# Mutations in a minibinder against a Zn-ribbon domain-containing OB-fold protein

Target, a Zn-ribbon domain-containing OB-fold protein from Bacillota: MEKLDFFAPRISADTKTFWEGCKEHKLEIQRCKKCGKLRWPAAFLCPDCLSSETEMQEMSGEGTLYSYVTFQKAFHPSVQDKVPYTVGVVEMEGGVRIISNIVDCEPEQLACNKKVKMKWMDCEEYTKPVFELVEEA

Starting minibinder, 68 residues: MSIVEVVERAMDLLAERGLATFKRRSDEPLGAIDREDLRRLARYVEKLREVLGDDPLVIAIEELLREA

Structure prediction before any mutation:
């Protein structure tokens, strides 16, 4: 038996288009056609105007770290082998915020407003975006 | 209130309980998480699990909800 993939998404009708885009290495975010709001995660209705008229916008994958949480020690047996672990809120163009794992970093390197960029994790059944710090030029 | 904003309140509570370190761009207090926030969080945690799986954040939020 292969090891469990604890990070595997449960793809639903609302999120299917997002995950299909990820398989093609495109980060596509919903935009409300009525009011223009970008939103994540995918939802049937726009949270601002309740319109169901939706289009997808491809995002660059660049952003800044808006906020983040780091788990330094295990609070539950299932996370014992994952700590230290960081989840960030990444703000992308248009002001949309996405929640994602921040990878390839030591906790000491993190600070709000640092630049991050998307990195694809290609798994057998899905592909997902994660984010990493951008090296300063 | 968006799912991200409710989740940030959960992140703040996790840090207050010593389970994590939480950093925000703004120093303004998020305010105490109330019963309506907990109800929203319970609804949103399922959506988070759909997109993040059993991410440590999702597990931590579920632990918060069990204690409420």
């Amino acid at each position: 038996m292969e090891k469990l993939d604890f990070f595997a998404p449960r793809i639903s009708a609302d999120t299917k288009t997002f995950w299909e885009g990820c398989k093609e290495h495109k980060l596509e975010i919903q935009r409300c056609k009525k009011c223009g709001k970008l939103r994540w995660p995918a939802a049937f209705l726009c949270p601002d105007c309740l319109s169901s008229e939706t289009e997808m916008q491809e995002m660059s994958g660049e952003g800044t770290l808006y906020s983040y949480v780091t788990f330094q020690k295990a609070f539950h047996p299932s996370v014992q082998d994952k700590v230290p672990y960081t989840v960030g809120v990444v703000e992308m163009e248009g002001g949309v915020r996405i929640i994602s794992n921040i990878v390839d970093c030591e906790p000491e390197q993190l600070a709000c407003n640092k630049k991050v960029k998307m990195k694809w994790m290609d798994c057998e059944e899905y592909t997902k975006p994660v984010f990493e710090l951008v090296e300063e030029a | 209130m968006s799912i991200v904003e409710v989740v940030e309140r959960a992140m703040d509570l996790l840090a207050e309980r010593g389970l994590a370190t939480f950093k925000r761009r703004s120093d303004e207090p998020l305010g105490a998480i109330d019963r309506e926030d907990l109800r929203r969080l319970a609804r949103y945690v399922e959506k988070l699990r759909e997109v993040l799986g059993d991410d440590p954040l999702v597990i931590a939020i579920e632990e918060l909800l069990r204690e409420a």

The site centers on a target strand running from Tyr66 to Phe71. A short binder strand pairs with it through backbone hydrogen bonds, while the binder's first helix lies across target Val69, Val89 and Ile99. The second helix reaches target Arg10, Asp14, Trp40 and Pro41, and the third settles against target Phe71, Phe75 and Tyr85.

Every structure and binding effect described here is computed rather than measured. Each variant is built on and compared with the baseline, the best design up to that point. Mutations are always in the binder.

## Lys23Arg

Lys23Arg appears inconsequential for predicted binding. Position 23 lies in the binder's strand, where lysine rests against target Tyr68 and shares a backbone hydrogen bond with it. Arginine, also long and positively charged, keeps both interactions. The starting design remains the baseline.

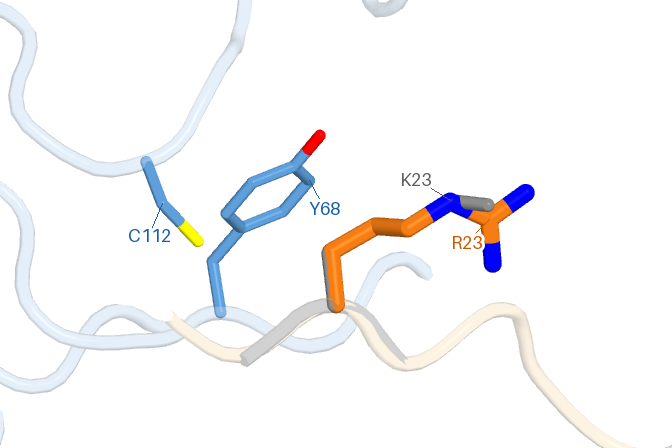
Lys23Arg, with the old side chain in gray, the new one in orange, and target Tyr68 and Cys112 in blue. Here and below, any dashes link polar atoms that lie close in one sampled model; a bond that most other predictions lack is treated as absent in the text.

## Val51Tyr

The Val51Tyr variant is predicted to bind more strongly. Valine, in the second helix, reaches only Trp40 on the target. Tyrosine keeps that contact, extends to target Thr15, Phe18, Trp19 and Pro41, and forms a hydrogen bond with the backbone of target Ala42. Nearby, binder Arg49 gains a backbone hydrogen bond with target Arg10, and binder Glu50 settles against target Ser12 and Thr15.

The likely explanation is that the ring fills a largely aromatic pocket while its hydroxyl finds a polar partner. Val51Tyr is carried forward.

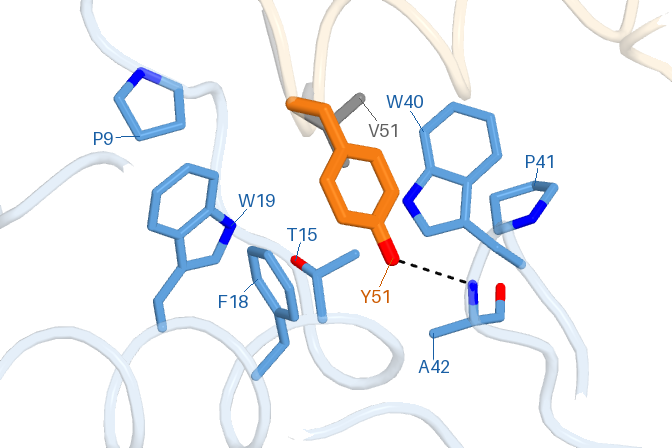
Val51Tyr among target Thr15, Phe18, Trp19, Trp40, Pro41 and Ala42.

## Tyr51Thr

For Tyr51Thr, the computed effect on binding is unfavorable. Threonine still touches target Trp19 and Trp40, but gives up the rest of the pocket and the hydrogen bond to target Ala42. The contacts recently gained by binder Arg49 and Glu50 also disappear. A hydroxyl on so short a side chain presumably cannot reach where tyrosine's does. The baseline keeps Tyr51.

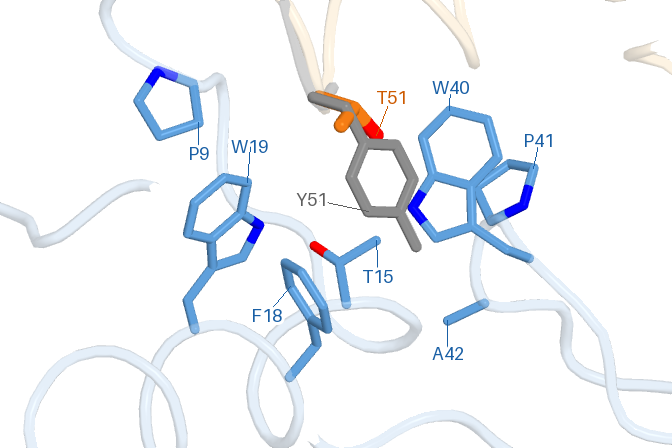
Tyr51Thr with target Thr15, Phe18, Trp19, Trp40, Pro41 and Ala42.

## Lys23Arg on the Tyr51 baseline

With Lys23Arg present alongside Tyr51, the binder's hold on the target is expected to stay about the same. Arginine again reproduces lysine's backbone pairing and packing with target Tyr68. Filling the pocket elsewhere has apparently created no preference between the two, and Lys23 stays.

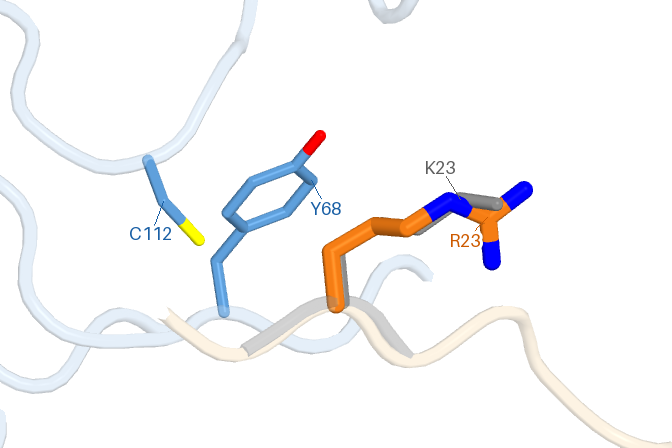
Lys23Arg beside target Tyr68 and Cys112.

## Phe22Ile

Phe22Ile appears to impair predicted binding severely. From the binder's strand, phenylalanine lies along target Ser67, Tyr68 and Val69. Isoleucine loses the first and only grazes the other two. Both side chains are hydrophobic, so the difference probably lies in reach and shape: a shorter, branched group is a poor substitute for a broad, flat ring. The mutation is dropped.

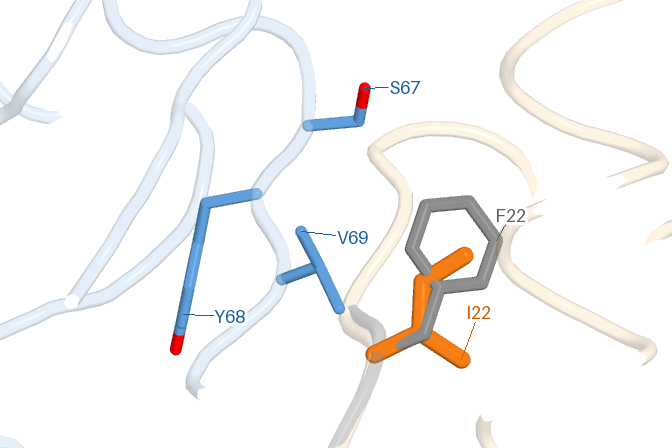
Phe22Ile along target Ser67, Tyr68 and Val69.

## Asp54Glu

Asp54Glu moves predicted binding in neither direction. In the loop before the third helix, aspartate forms a salt bridge with target Arg10 and meets target Phe6 through packing and a backbone hydrogen bond. Glutamate keeps both interactions with Phe6 but loses the bridge. Contacts from binder Val4 to target Arg97 and from binder Glu50 to target Ser12 also lapse. The bridge seems to contribute little, and the baseline is unchanged.

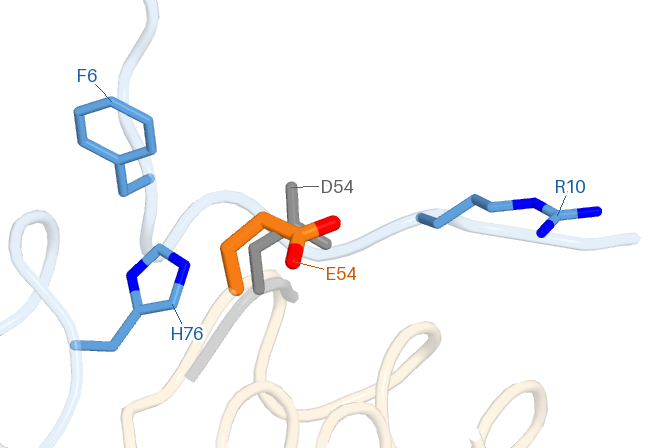
Asp54Glu near target Phe6, Arg10 and His76.

## Tyr51Trp

Tyr51Trp appears detrimental to modelled binding. Tryptophan touches every pocket residue that tyrosine does, but merely rests against target Ala42 without bonding to its backbone. Binder Lys47 also loses its salt bridge to target Asp14, binder Arg49 its backbone bond to target Arg10, and binder Val4 its contact with target Arg97.

Together with the valine and threonine results, this suggests that the pocket rewards a ring of suitable size with a hydroxyl at its tip, and that extra bulk may disturb the neighbors. Tyr51 is retained.

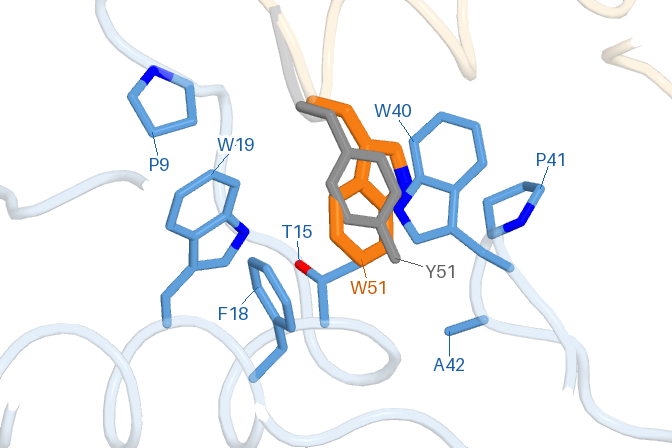
Tyr51Trp among target Thr15, Phe18, Trp19, Trp40, Pro41 and Ala42.

## Ile59Leu

The Ile59Leu variant is predicted to bind about as strongly as the baseline. Isoleucine, in the third helix, leans on target His76, which leucine only brushes. Contacts from binder Asp55 to target Phe7 and from binder Val4 to target Arg97 are lost too. This position seems to tolerate either branching pattern, and Ile59 stays.

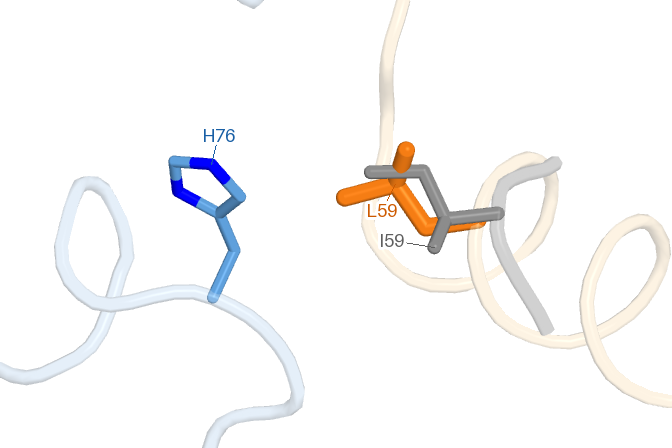
Ile59Leu next to target His76.

## Ala20Asn

The predicted effect of Ala20Asn on binding is unfavorable. Alanine sits in the loop leading into the binder's strand and touches target Phe71. Asparagine keeps that contact and adds target Val69, but binder Leu14 loses its own contact with target Phe71. A larger, polar amide may crowd this hydrophobic corner, and it forms no hydrogen bond with the target to repay any loss of water. The baseline keeps Ala20.

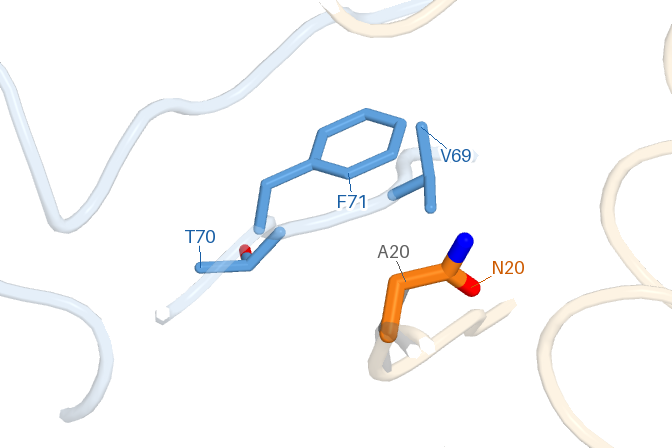
Ala20Asn beside target Val69, Thr70 and Phe71.

## Met11Lys, Phe22Leu and Pro56Val

With Met11Lys, Phe22Leu and Pro56Val present, the binder's hold is expected to loosen greatly. In the first helix, Lys11 keeps methionine's contact with target Val69 and adds a hydrogen bond to target Ser67. Leu22 loses target Ser67 and scarcely reaches Tyr68 and Val69. At the start of the third helix, Val56 exchanges target Phe7 for Phe75 while retaining Phe71, Val79 and Tyr85.

Given Phe22Ile, the missing ring is a plausible cause, but the new charge and the loss of proline could also contribute. None of the three is kept.

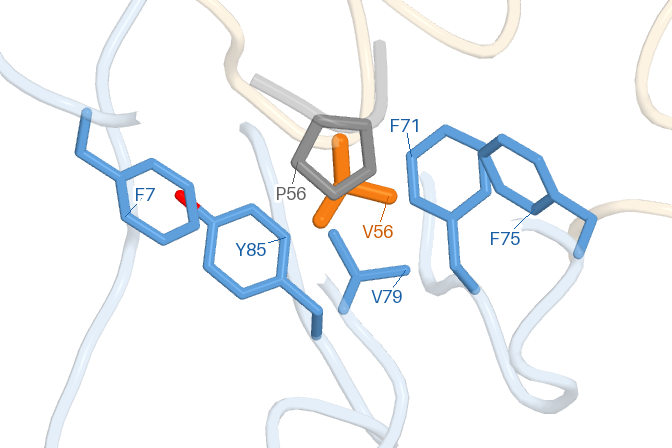
Pro56Val among target Phe7, Phe71, Phe75, Val79 and Tyr85.

## Leu13Lys, Lys23Gly and Leu57Ala

Together, Leu13Lys, Lys23Gly and Leu57Ala appear to impair computed binding. Position 13, in the first helix, has no lasting target contact either way. Gly23 preserves the backbone bond with target Tyr68 but has no side chain to lay against it. Ala57, in the third helix, still meets target Phe71 and Val87, though with a smaller side chain. Among other shifts, binder Leu14 parts from target Phe71 and binder Phe22 from target Ser67.

Thinner packing and a more flexible strand are both reasonable explanations, and this variant cannot separate them. The baseline stands.

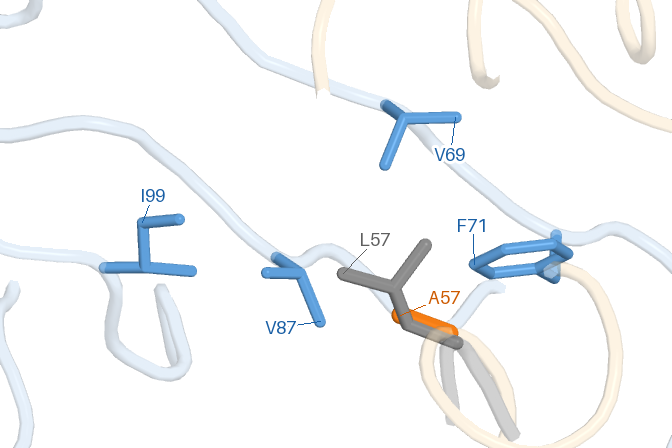
Leu57Ala with target Val69, Phe71, Val87 and Ile99.

## Glu8Asn

Glu8Asn leaves predicted binding roughly level. From the first helix, glutamate touches target Tyr66 and hydrogen-bonds to target Ser67, whereas asparagine keeps only the bond. Binder Val4 also loses contact with target Ile99, and binder Phe22 with target Tyr68 and Val69.

The contacts do not explain why these losses cost so little when Phe22Ile costs so much. The ring may matter in ways beyond those particular contacts. Glu8 stays.

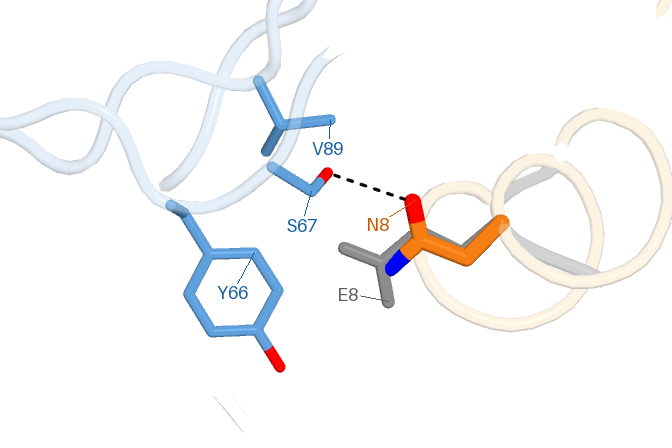
Glu8Asn near target Tyr66, Ser67 and Val89.

## Ile3Phe, Arg9Lys and Glu63Met

The combination of Ile3Phe, Arg9Lys and Glu63Met appears beneficial to predicted binding. In the first helix, Phe3 meets target Trp40 and Pro41 as isoleucine does, now with an aromatic face, while position 9 has no steady contact before or after. In the third helix, Met63 reaches target Phe75 and His76, where glutamate makes no lasting contact. Elsewhere, binder Val4 gains target Trp40, binder Glu8 regains target Val89, and binder Arg24 forms a hydrogen bond to target Tyr66.

Better nonpolar coverage of the target's rings could account for the gain, although no single mutation can be credited. All three join the baseline.

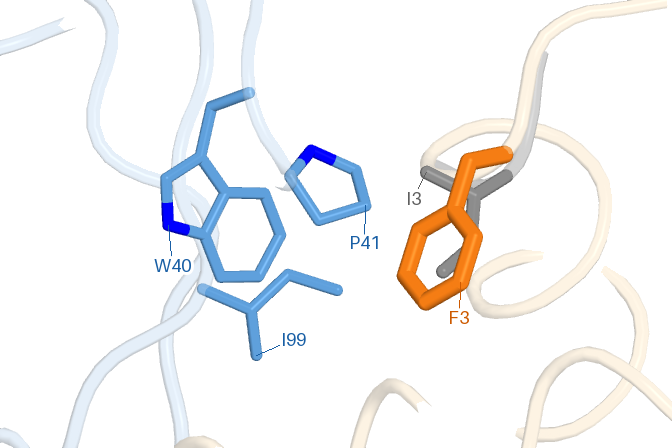
Ile3Phe beside target Trp40, Pro41 and Ile99.

## Asp54Tyr

The Asp54Tyr variant is expected to bind about as strongly as the new baseline. Tyrosine keeps the backbone bond and packing with target Phe6 and gives up the salt bridge to target Arg10. This echoes Asp54Glu with a very different side chain, reinforcing the inference that the bridge is dispensable. Asp54 remains.

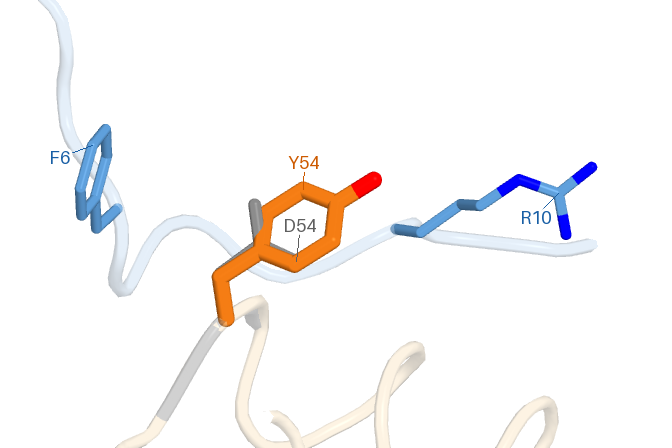
Asp54Tyr with target Phe6 and Arg10.

## Glu8Ala, Thr21Pro and Arg24Leu

For Glu8Ala, Thr21Pro and Arg24Leu together, the computed effect on binding is strongly unfavorable. Ala8 loses glutamate's contacts with target Tyr66 and Val89 and its hydrogen bond to Ser67. In the strand, Leu24 still lies against target Tyr66 and Ser67 but loses arginine's hydrogen bond to Tyr66. It also removes a positive charge close to target Arg97. Pro21 retains a backbone bond with target Thr70, though proline generally fits strands poorly. Binder Val4, Leu14 and Phe22 all lose some packing.

Lost polar contacts, a strained strand or both may be responsible. The mutations are discarded.

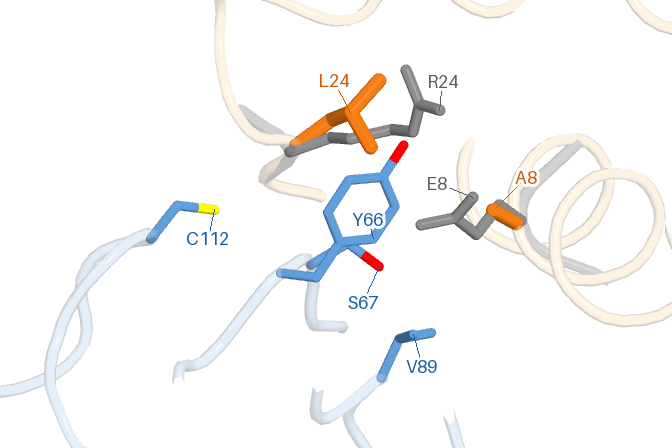
Arg24Leu and Glu8Ala near target Tyr66, Ser67, Val89 and Cys112.

## Thr21Trp, Phe22Val and Arg25Gln

When Thr21Trp, Phe22Val and Arg25Gln are present, the binder's hold is predicted to loosen. Trp21 keeps the backbone bond with target Thr70 and gains no contact from its ring. Val22 loses target Ser67 and only skims Tyr68 and Val69. Just past the strand, Gln25 preserves arginine's interactions with target Tyr66 and Asn113, but loses both the salt bridge to target Glu91 and the possible repulsion from target Arg97. Binder Glu8 and Arg24 lose touch with target Tyr66.

Removing the ring at position 22 again probably contributes, though the contacts leave unclear why the penalty is smaller than for Phe22Ile alone. The baseline is unchanged.

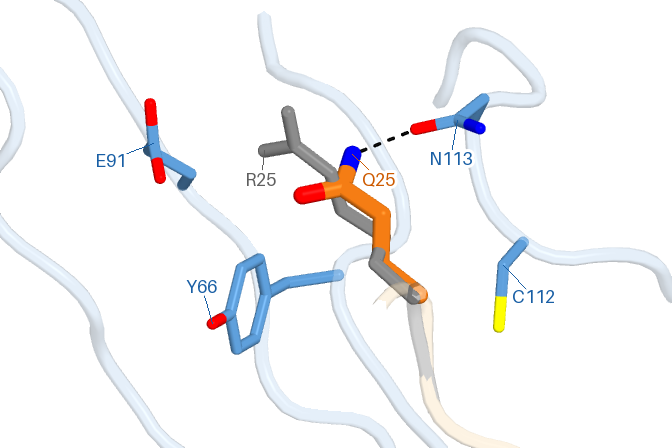
Arg25Gln among target Tyr66, Glu91, Cys112 and Asn113.

## Phe22Lys, Lys23His and Asp55His

Phe22Lys, Lys23His and Asp55His jointly appear to weaken modelled binding by a large margin. Of phenylalanine's partners, Lys22 retains only target Val69. His23 keeps lysine's interactions with target Tyr68 and adds a hydrogen bond to it. In the loop before the third helix, His55 trades a hydrogen bond with target Tyr85 for one with Asn101 and adds packing against target Val87. Binder Arg24 and Glu28 lose hydrogen bonds to target Tyr66.

The new contacts do not make up for the losses. A flexible, charged chain in place of Phe22 is the leading suspect, but it is not tested alone. None is carried forward.

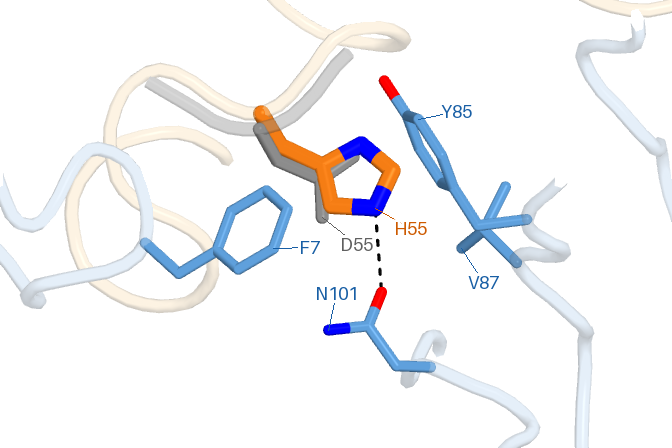
Asp55His with target Phe7, Tyr85, Val87 and Asn101.

## Ala20Ser, Lys23Arg and Lys47Thr

Ala20Ser, Lys23Arg and Lys47Thr together shift predicted binding neither up nor down. Ser20 keeps alanine's contact with target Phe71 and, unlike asparagine, leaves binder Leu14 against that ring. Arg23 again behaves like lysine at target Tyr68. In the second helix, Thr47 still touches target Pro41 but loses the salt bridge to target Asp14. Unless the mutations offset one another, that bridge also matters little. The baseline stays as it is.

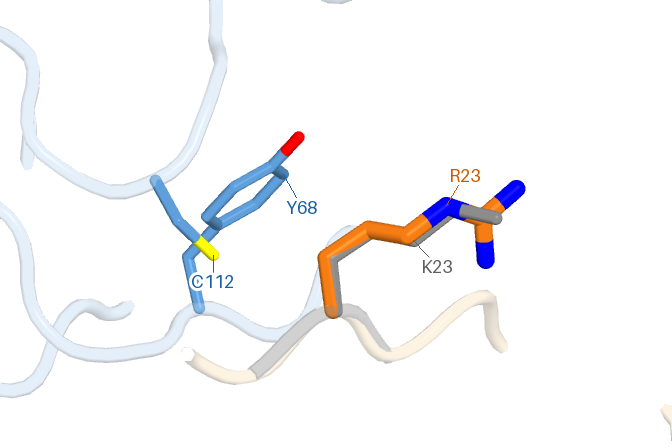
Lys23Arg next to target Tyr68 and Cys112.

## The final design

The best design carries Ile3Phe, Arg9Lys, Val51Tyr and Glu63Met. Its predicted binding is far better than that of the starting design, and its interface is modelled with confidence.

Final sequence: MSFVEVVEKAMDLLAERGLATFKRRSDEPLGAIDREDLRRLARYVEKLREYLGDDPLVIAIEMLLREA

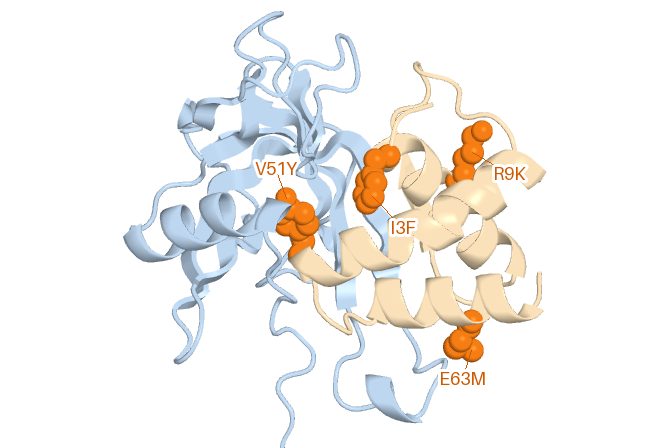
The whole final complex, with the target in pale blue, the binder in pale orange and the mutated side chains as orange spheres.

## What this target wants from a binder

The predictions favor two aromatic anchors on the binder. Tyrosine at position 51 fills the pocket around target Trp19 and Trp40 and bonds to the backbone of target Ala42, outperforming valine, threonine and tryptophan. Phenylalanine at position 22 lies along the paired target strand, and every variant replacing it fares worse.

Around these anchors, the predictions favor a small residue at binder position 20 and hydrophobic side chains, such as binder Leu14, Pro56 and Leu57, around target Phe71. Binder Phe3 and Met63 and hydrogen-bonding side chains at positions 8 and 24 also look useful, although that evidence comes from combined mutations. Binder position 23 accepts lysine or arginine, 59 accepts isoleucine or leucine, and the salt bridges from 47 and 54 seem optional.

The changes to avoid, by these predictions, are replacing either anchor, placing asparagine at position 20 and, more tentatively, putting glycine or proline into the binder's strand.